# Fitting a minibinder to a phage tail tube assembly chaperone

How can one small protein satisfy a surface that is both oily and acidic? This helical site on the phage tail tube assembly chaperone of *Jeotgalibaca porci* mixes methionines, isoleucines and phenylalanines with carboxylates and polar groups. A binder must cover the former without burying the latter unpartnered. Every structure here is a computed model, and every binding outcome a prediction drawn from such models.

The target: MADTIKISLQKELGIKKDFEIKTSNRNIMKVTEMQLKMAQAEDTEGKTGIEIMKMSLEAIKANVDFLTDIFKLNKEQVGRLEDMDTTETTILVNRVFMRLMGNTDEEVEAIFAEPVEDGEEVGKE

The 87-residue starting binder: NNLSEIVAKMTDKEKADAFDKAERDRKAYIKLLEKRQKYVAKLKAEIKSADGKNKQKLIFARNFVLQLALFTKGDIAAPDYLMDELS

Each trial mutates the running best, initially this starting design, and only an improvement replaces it.

## The binder's third helix and its flanks

What effect does Lys57→Thr/Gln67→Phe have on affinity? Predicted affinity falls sharply. In the binder's third helix, Lys57 forms a salt bridge with target Glu107, and Gln67 hydrogen-bonds to target Asn63. Neither replacement can reproduce those bonds, a plausible cost, but the variant cannot be placed reliably.

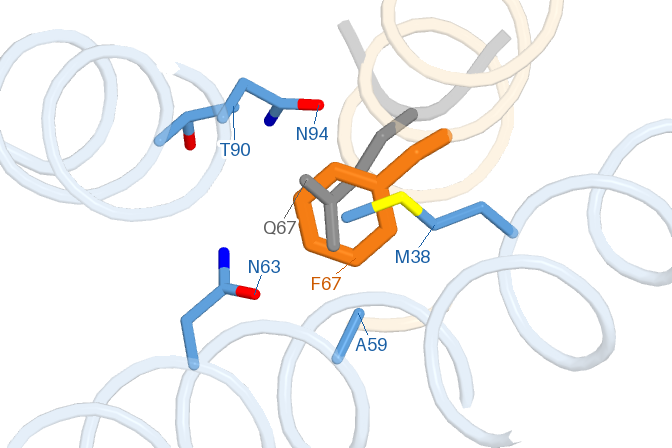
Gln67→Phe on the earlier pose near target Met38, Asn63 and Thr90, with the old side chain gray, the new orange and target residues blue. Here and below, any dashes link polar atoms that lie close in one sampled model; the text counts only contacts that most of the models share.

Is Lys21→Tyr/Ala28→Leu/Lys44→His/Leu66→Gln predicted to bind more weakly than the running best, or more strongly? Much more weakly, the models suggest. Gln66 still meets target Glu42, but position 44 loses its salt bridge to that residue. Tyr21 and Leu28 make no lasting contact, and the second helix loses touch with target Asp118 and Gly119 at binder Leu32.

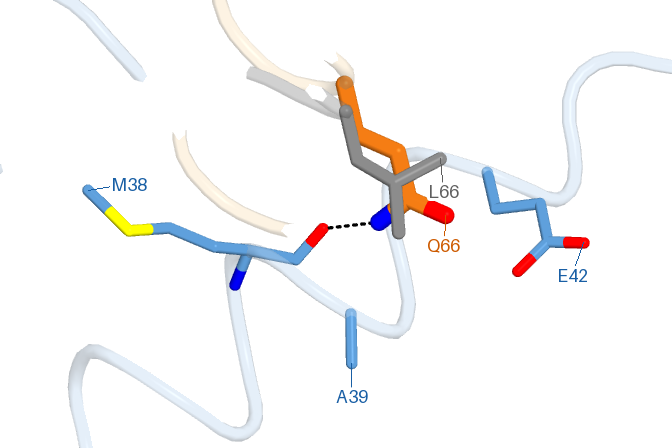
Leu66→Gln beside target Met38, Ala39 and Glu42.

How is binding affected by Lys44→Tyr/Ala77→Phe? Very negatively, by prediction. Tyrosine lacks the charge that paired with target Glu42, and phenylalanine adds bulk where alanine lay against target Gly49 and Met53. With no dependable model of the complex, either remains a suspect.

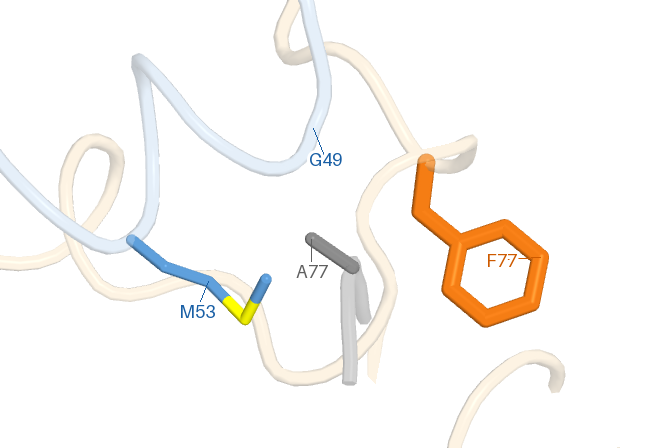
Ala77→Phe on the earlier pose, beside target Gly49 and Met53.

## The patch around target Met53

Is Lys21→Arg/Ala77→Ile likely to hurt the interaction? No, it is predicted to stay about the same. Arg21 remains off the interface, and Ile77 touches target Gly49 and Met53 just as alanine did. There seems to be room for a branched side chain, but no reward. The starting design stays.

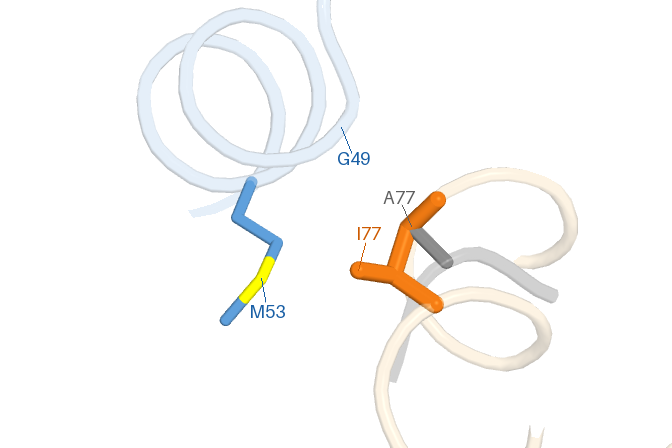
Ala77→Ile beside target Gly49 and Met53.

What does Phe19→Tyr/Tyr81→Leu do to affinity? Predicted affinity increases. Position 19 has no stable target contact either way, while Leu81 grazes target Ile50 and Met53, where tyrosine made no lasting contact. Leucine suits these oily neighbours, though so light a touch hardly explains the gain. Both mutations enter the running best.

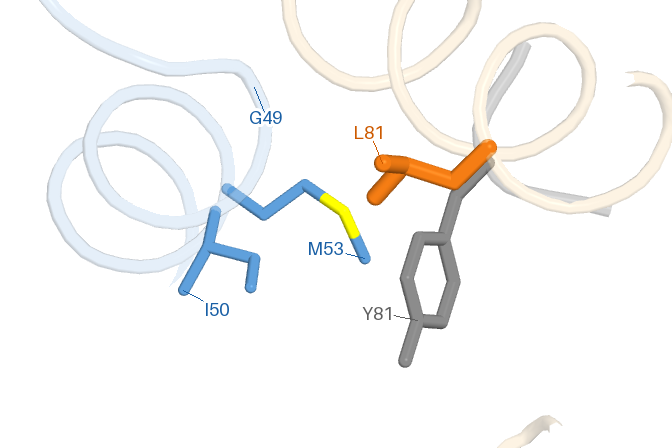
Tyr81→Leu near target Gly49, Ile50 and Met53.

## The middle of the interface

Would Lys44→Leu/Asn63→Thr/Phe64→Thr/Phe71→Tyr be expected to bind more weakly or more strongly? Far more weakly, the models predict. The salt bridge to target Glu42 goes, as do position 63's hydrogen bonds to target Gln35. Thr64 bonds to target Asn94 but gives up phenylalanine's contacts with Thr90, Ile91 and Pro115. Tyr71 gains hydrogen bonds to target Asn63 and Thr90, apparently too little compensation.

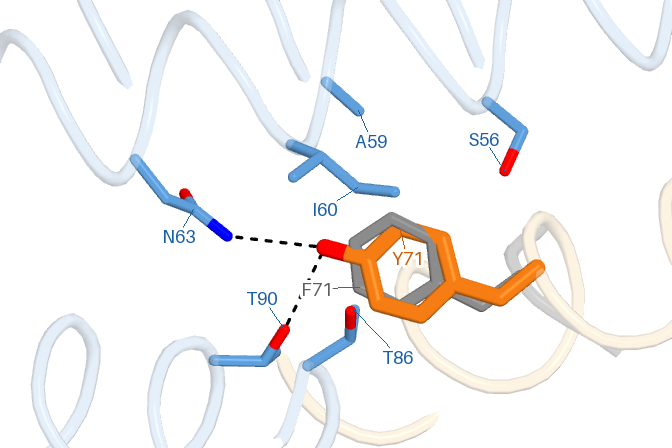
Phe71→Tyr among target Ser56, Ile60, Asn63, Thr86 and Thr90.

How does binding respond to Phe60→Leu/Leu66→Ile/Phe71→His/Gly74→Ala? Positively, the prediction says. Leu60 keeps target Gln35, Met98 and Met101 while releasing Val31 and Phe97, and Ile66 stays against target Glu42. His71 retains a flat ring and adds a hydrogen bond to target Ser56. Ala74, a better helix former than glycine, settles onto target Met53. No mutation can take sole credit, and all four join the running best.

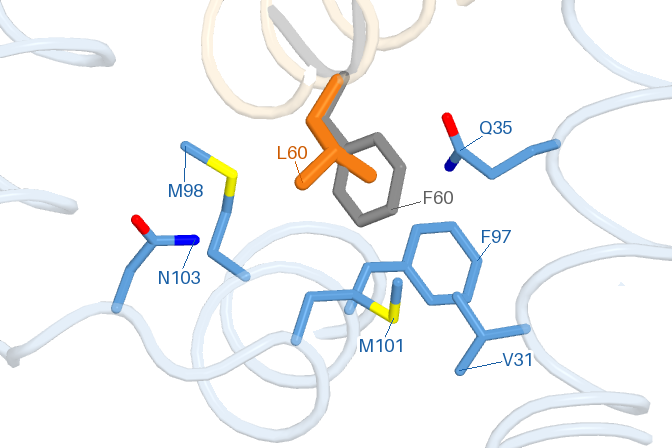
Phe60→Leu near target Val31, Gln35, Phe97, Met98 and Met101.

Is Leu32→His/Lys53→Arg/Leu60→Phe/Leu81→His likely to hurt? Yes, the models expect weaker binding. Phe60 regains target Val31 and Phe97, Arg53 adds bonds to target Asn103 and Glu107, and His81 meets target Ile50. But His32 loses target Asp118 and Val122, and binder Arg36 loses its hydrogen bond to target Pro115's backbone. Loosening along the target's tail may outweigh the additions.

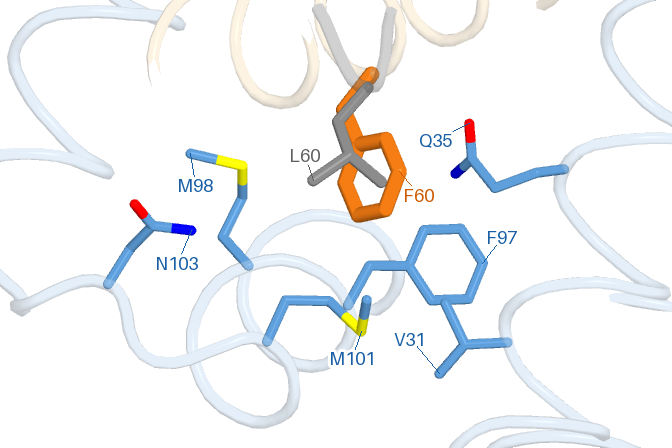
Leu60→Phe near target Val31, Gln35, Phe97, Met98 and Met101.

What effect does Leu60→Met/Val65→Leu have? None discernible in predicted affinity. Met60 adds target Phe97 to leucine's partners, and Leu65 rests on target Pro115 as valine did. Both swaps preserve oily character, which may explain the tolerance, even though binder Arg36 loses its backbone bond. Neither is kept.

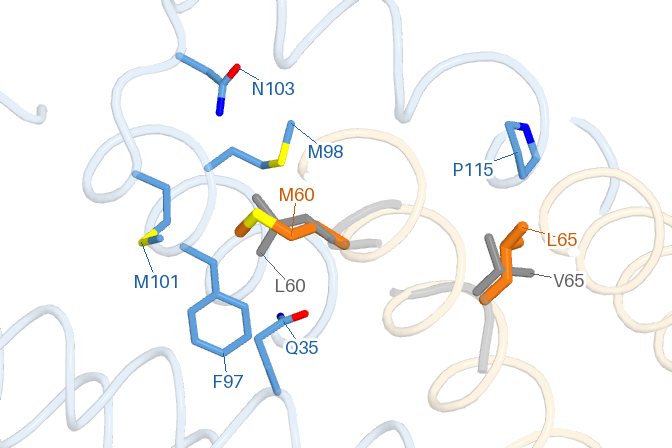
Leu60→Met/Val65→Leu with target Gln35, Phe97, Met98, Met101 and Pro115.

## The acidic rim and neighbouring pockets

Is Lys35→His/Ile66→Tyr/His71→Trp/Ala74→Phe predicted to bind more weakly or more strongly? Much more weakly, in the models. Tyr66 hydrogen-bonds to target Glu42, Trp71 trades a bond to target Ser56 for one to Thr90, and Phe74 spreads from target Met53 to Ser56. Meanwhile His35 moves from target Asp118 to Pro115, and binder Leu32 loses the target's tail. The bulkier rings may disturb the overall fit despite their new contacts.

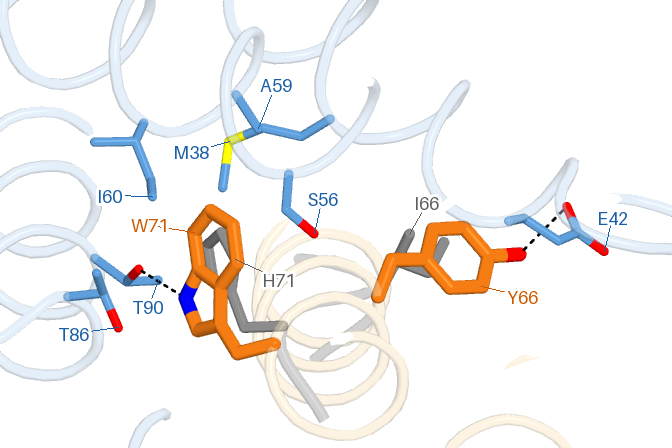
His71→Trp/Ile66→Tyr with target Glu42, Ser56, Ile60 and Thr90.

How is binding affected by Lys35→Leu/Leu60→Lys? Very negatively, the models indicate. One mutation removes a positive charge beside target Asp118, and the other puts a charge where leucine met target Met98 and Met101. Both look chemically mismatched, although the modelled complex is too uncertain to confirm either explanation.

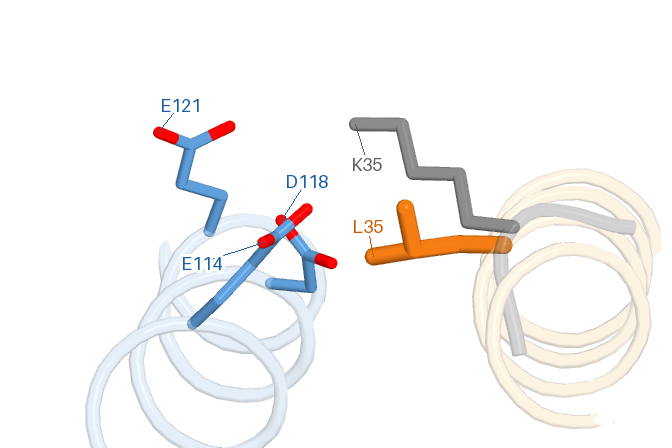
Lys35→Leu on the earlier pose, near target Glu114, Asp118 and Glu121.

Is Lys44→His/Lys53→Leu/Gln56→Tyr/Phe64→Leu likely to hurt? Yes, a large loss is predicted. His44 drops the salt bridge to target Glu42, Leu53 cannot hydrogen-bond to target Gly102's backbone, and position 56 remains without a lasting partner. Leu64 reaches target Met98 and Ile111 but leaves Thr90 and Pro115. Since threonine also lost these two, spanning this pocket may take a broad ring.

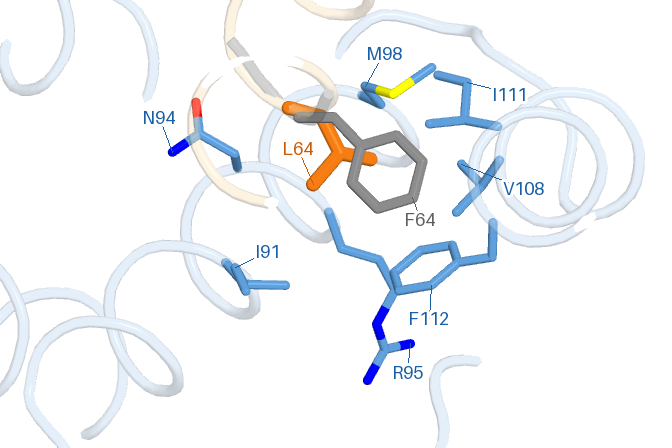
Phe64→Leu, with the old binder overlaid on the new pose, near target Ile91, Asn94, Met98, Ile111 and Phe112.

What does Gln67→Thr/Leu70→His do to affinity? Predicted affinity drops steeply. The shorter Thr67 loses the hydrogen bond to target Asn63 and only brushes Thr90 and Asn94. His70 abandons target Met55 and Ser56 for a glancing contact with Glu42. The binder sits differently, suggesting that one or both original residues help position it.

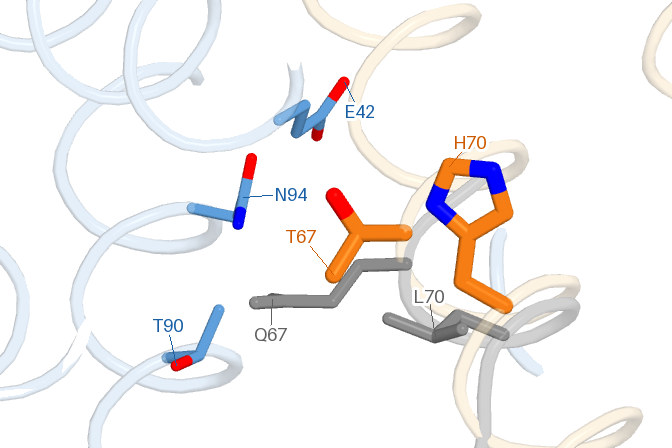
Gln67→Thr/Leu70→His, with the old binder overlaid on the new pose, near target Glu42, Thr90 and Asn94.

Would Lys44→Ala/Lys57→Asp be expected to bind more weakly or more strongly? Far more weakly, by prediction. The salt bridges to target Glu42 and Glu107 vanish, and aspartate would repel the glutamate that Lys57 attracted. The binder shifts, leaving Asp57 against target Gly49 instead of Met98 and Ile111.

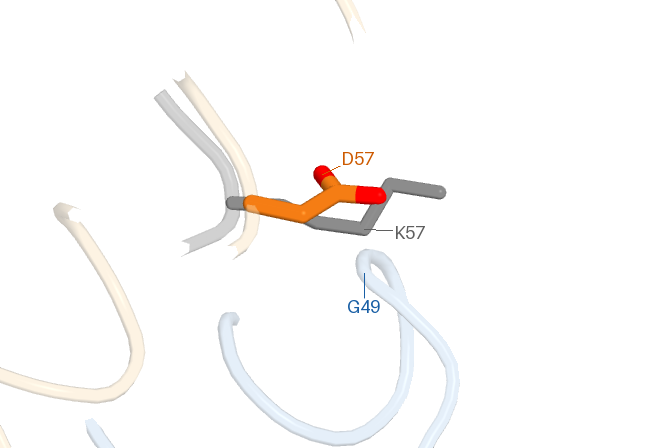
Lys57→Asp, with the old binder overlaid on the new pose, beside target Gly49.

## Around target Gln35

How is binding affected by Leu60→Tyr/Arg62→Ile? Not appreciably, by prediction. Tyr60 reaches target Val31 and Phe97 much as phenylalanine did, while Ile62 gives up only arginine's faint touch on target Ala39. Extra surface at position 60 brings no evident benefit, and neither mutation is kept.

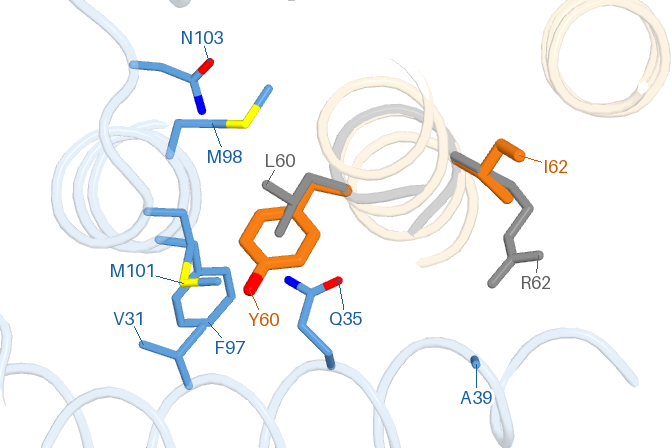
Leu60→Tyr/Arg62→Ile with target Val31, Gln35, Ala39, Phe97 and Met98.

Is Leu32→Trp/Lys35→His/Asn63→Phe/Leu68→Tyr likely to hurt? Yes, and badly, the models predict. Phe63 touches target Gln35 but cannot hydrogen-bond to it, and Tyr68 moves from target Thr90 to Thr87. Trp32 and His35 both lose target Asp118, and binder Tyr29, Arg36 and Tyr39 also shed contacts with the tail. The cost is plausibly shared between the two regions.

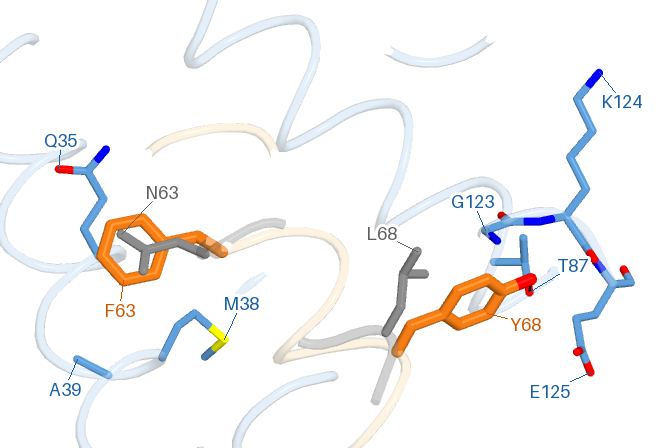
Asn63→Phe/Leu68→Tyr with target Gln35, Met38, Ala39 and Thr87.

## The whole interface

The best design overall carries Phe19→Tyr/Phe60→Leu/Leu66→Ile/Phe71→His/Gly74→Ala/Tyr81→Leu. It is predicted to bind better than the start, with a confidently modelled interface.

Its sequence: NNLSEIVAKMTDKEKADAYDKAERDRKAYIKLLEKRQKYVAKLKAEIKSADGKNKQKLILARNFVIQLALHTKADIAAPDLLMDELS

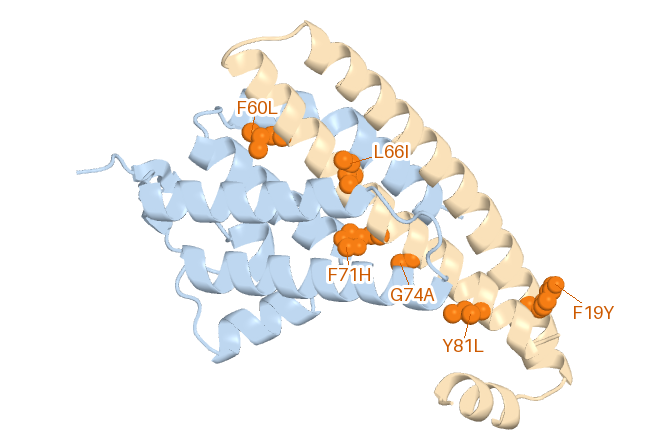
The final complex, with the target pale blue, the binder pale orange and side chains that differ from the start as orange spheres.

What does this target want? The predictions favor an oily centre: binder Phe64 across target Ile91, Phe112 and Pro115, Leu70 against target Met55, and an uncharged, largely hydrophobic residue at binder position 60, where leucine suffices. They favor hydrogen-bonding partners alongside, with binder Asn63 facing target Gln35, Gln67 facing target Asn63, and His71 facing target Ser56. Modest nonpolar side chains suit binder positions 66, 74, 77 and 81.

At the rim, they favor binder Lys44 and Lys57 opposite target Glu42 and Glu107, and binder Leu32 and Lys35 along the target's acidic tail. Every variant lacking one of these fares worse, though always with other mutations present, so individual roles remain inferences. The models argue against removing those charges, placing a charge among the target's methionines, or crowding in large rings merely to add contacts.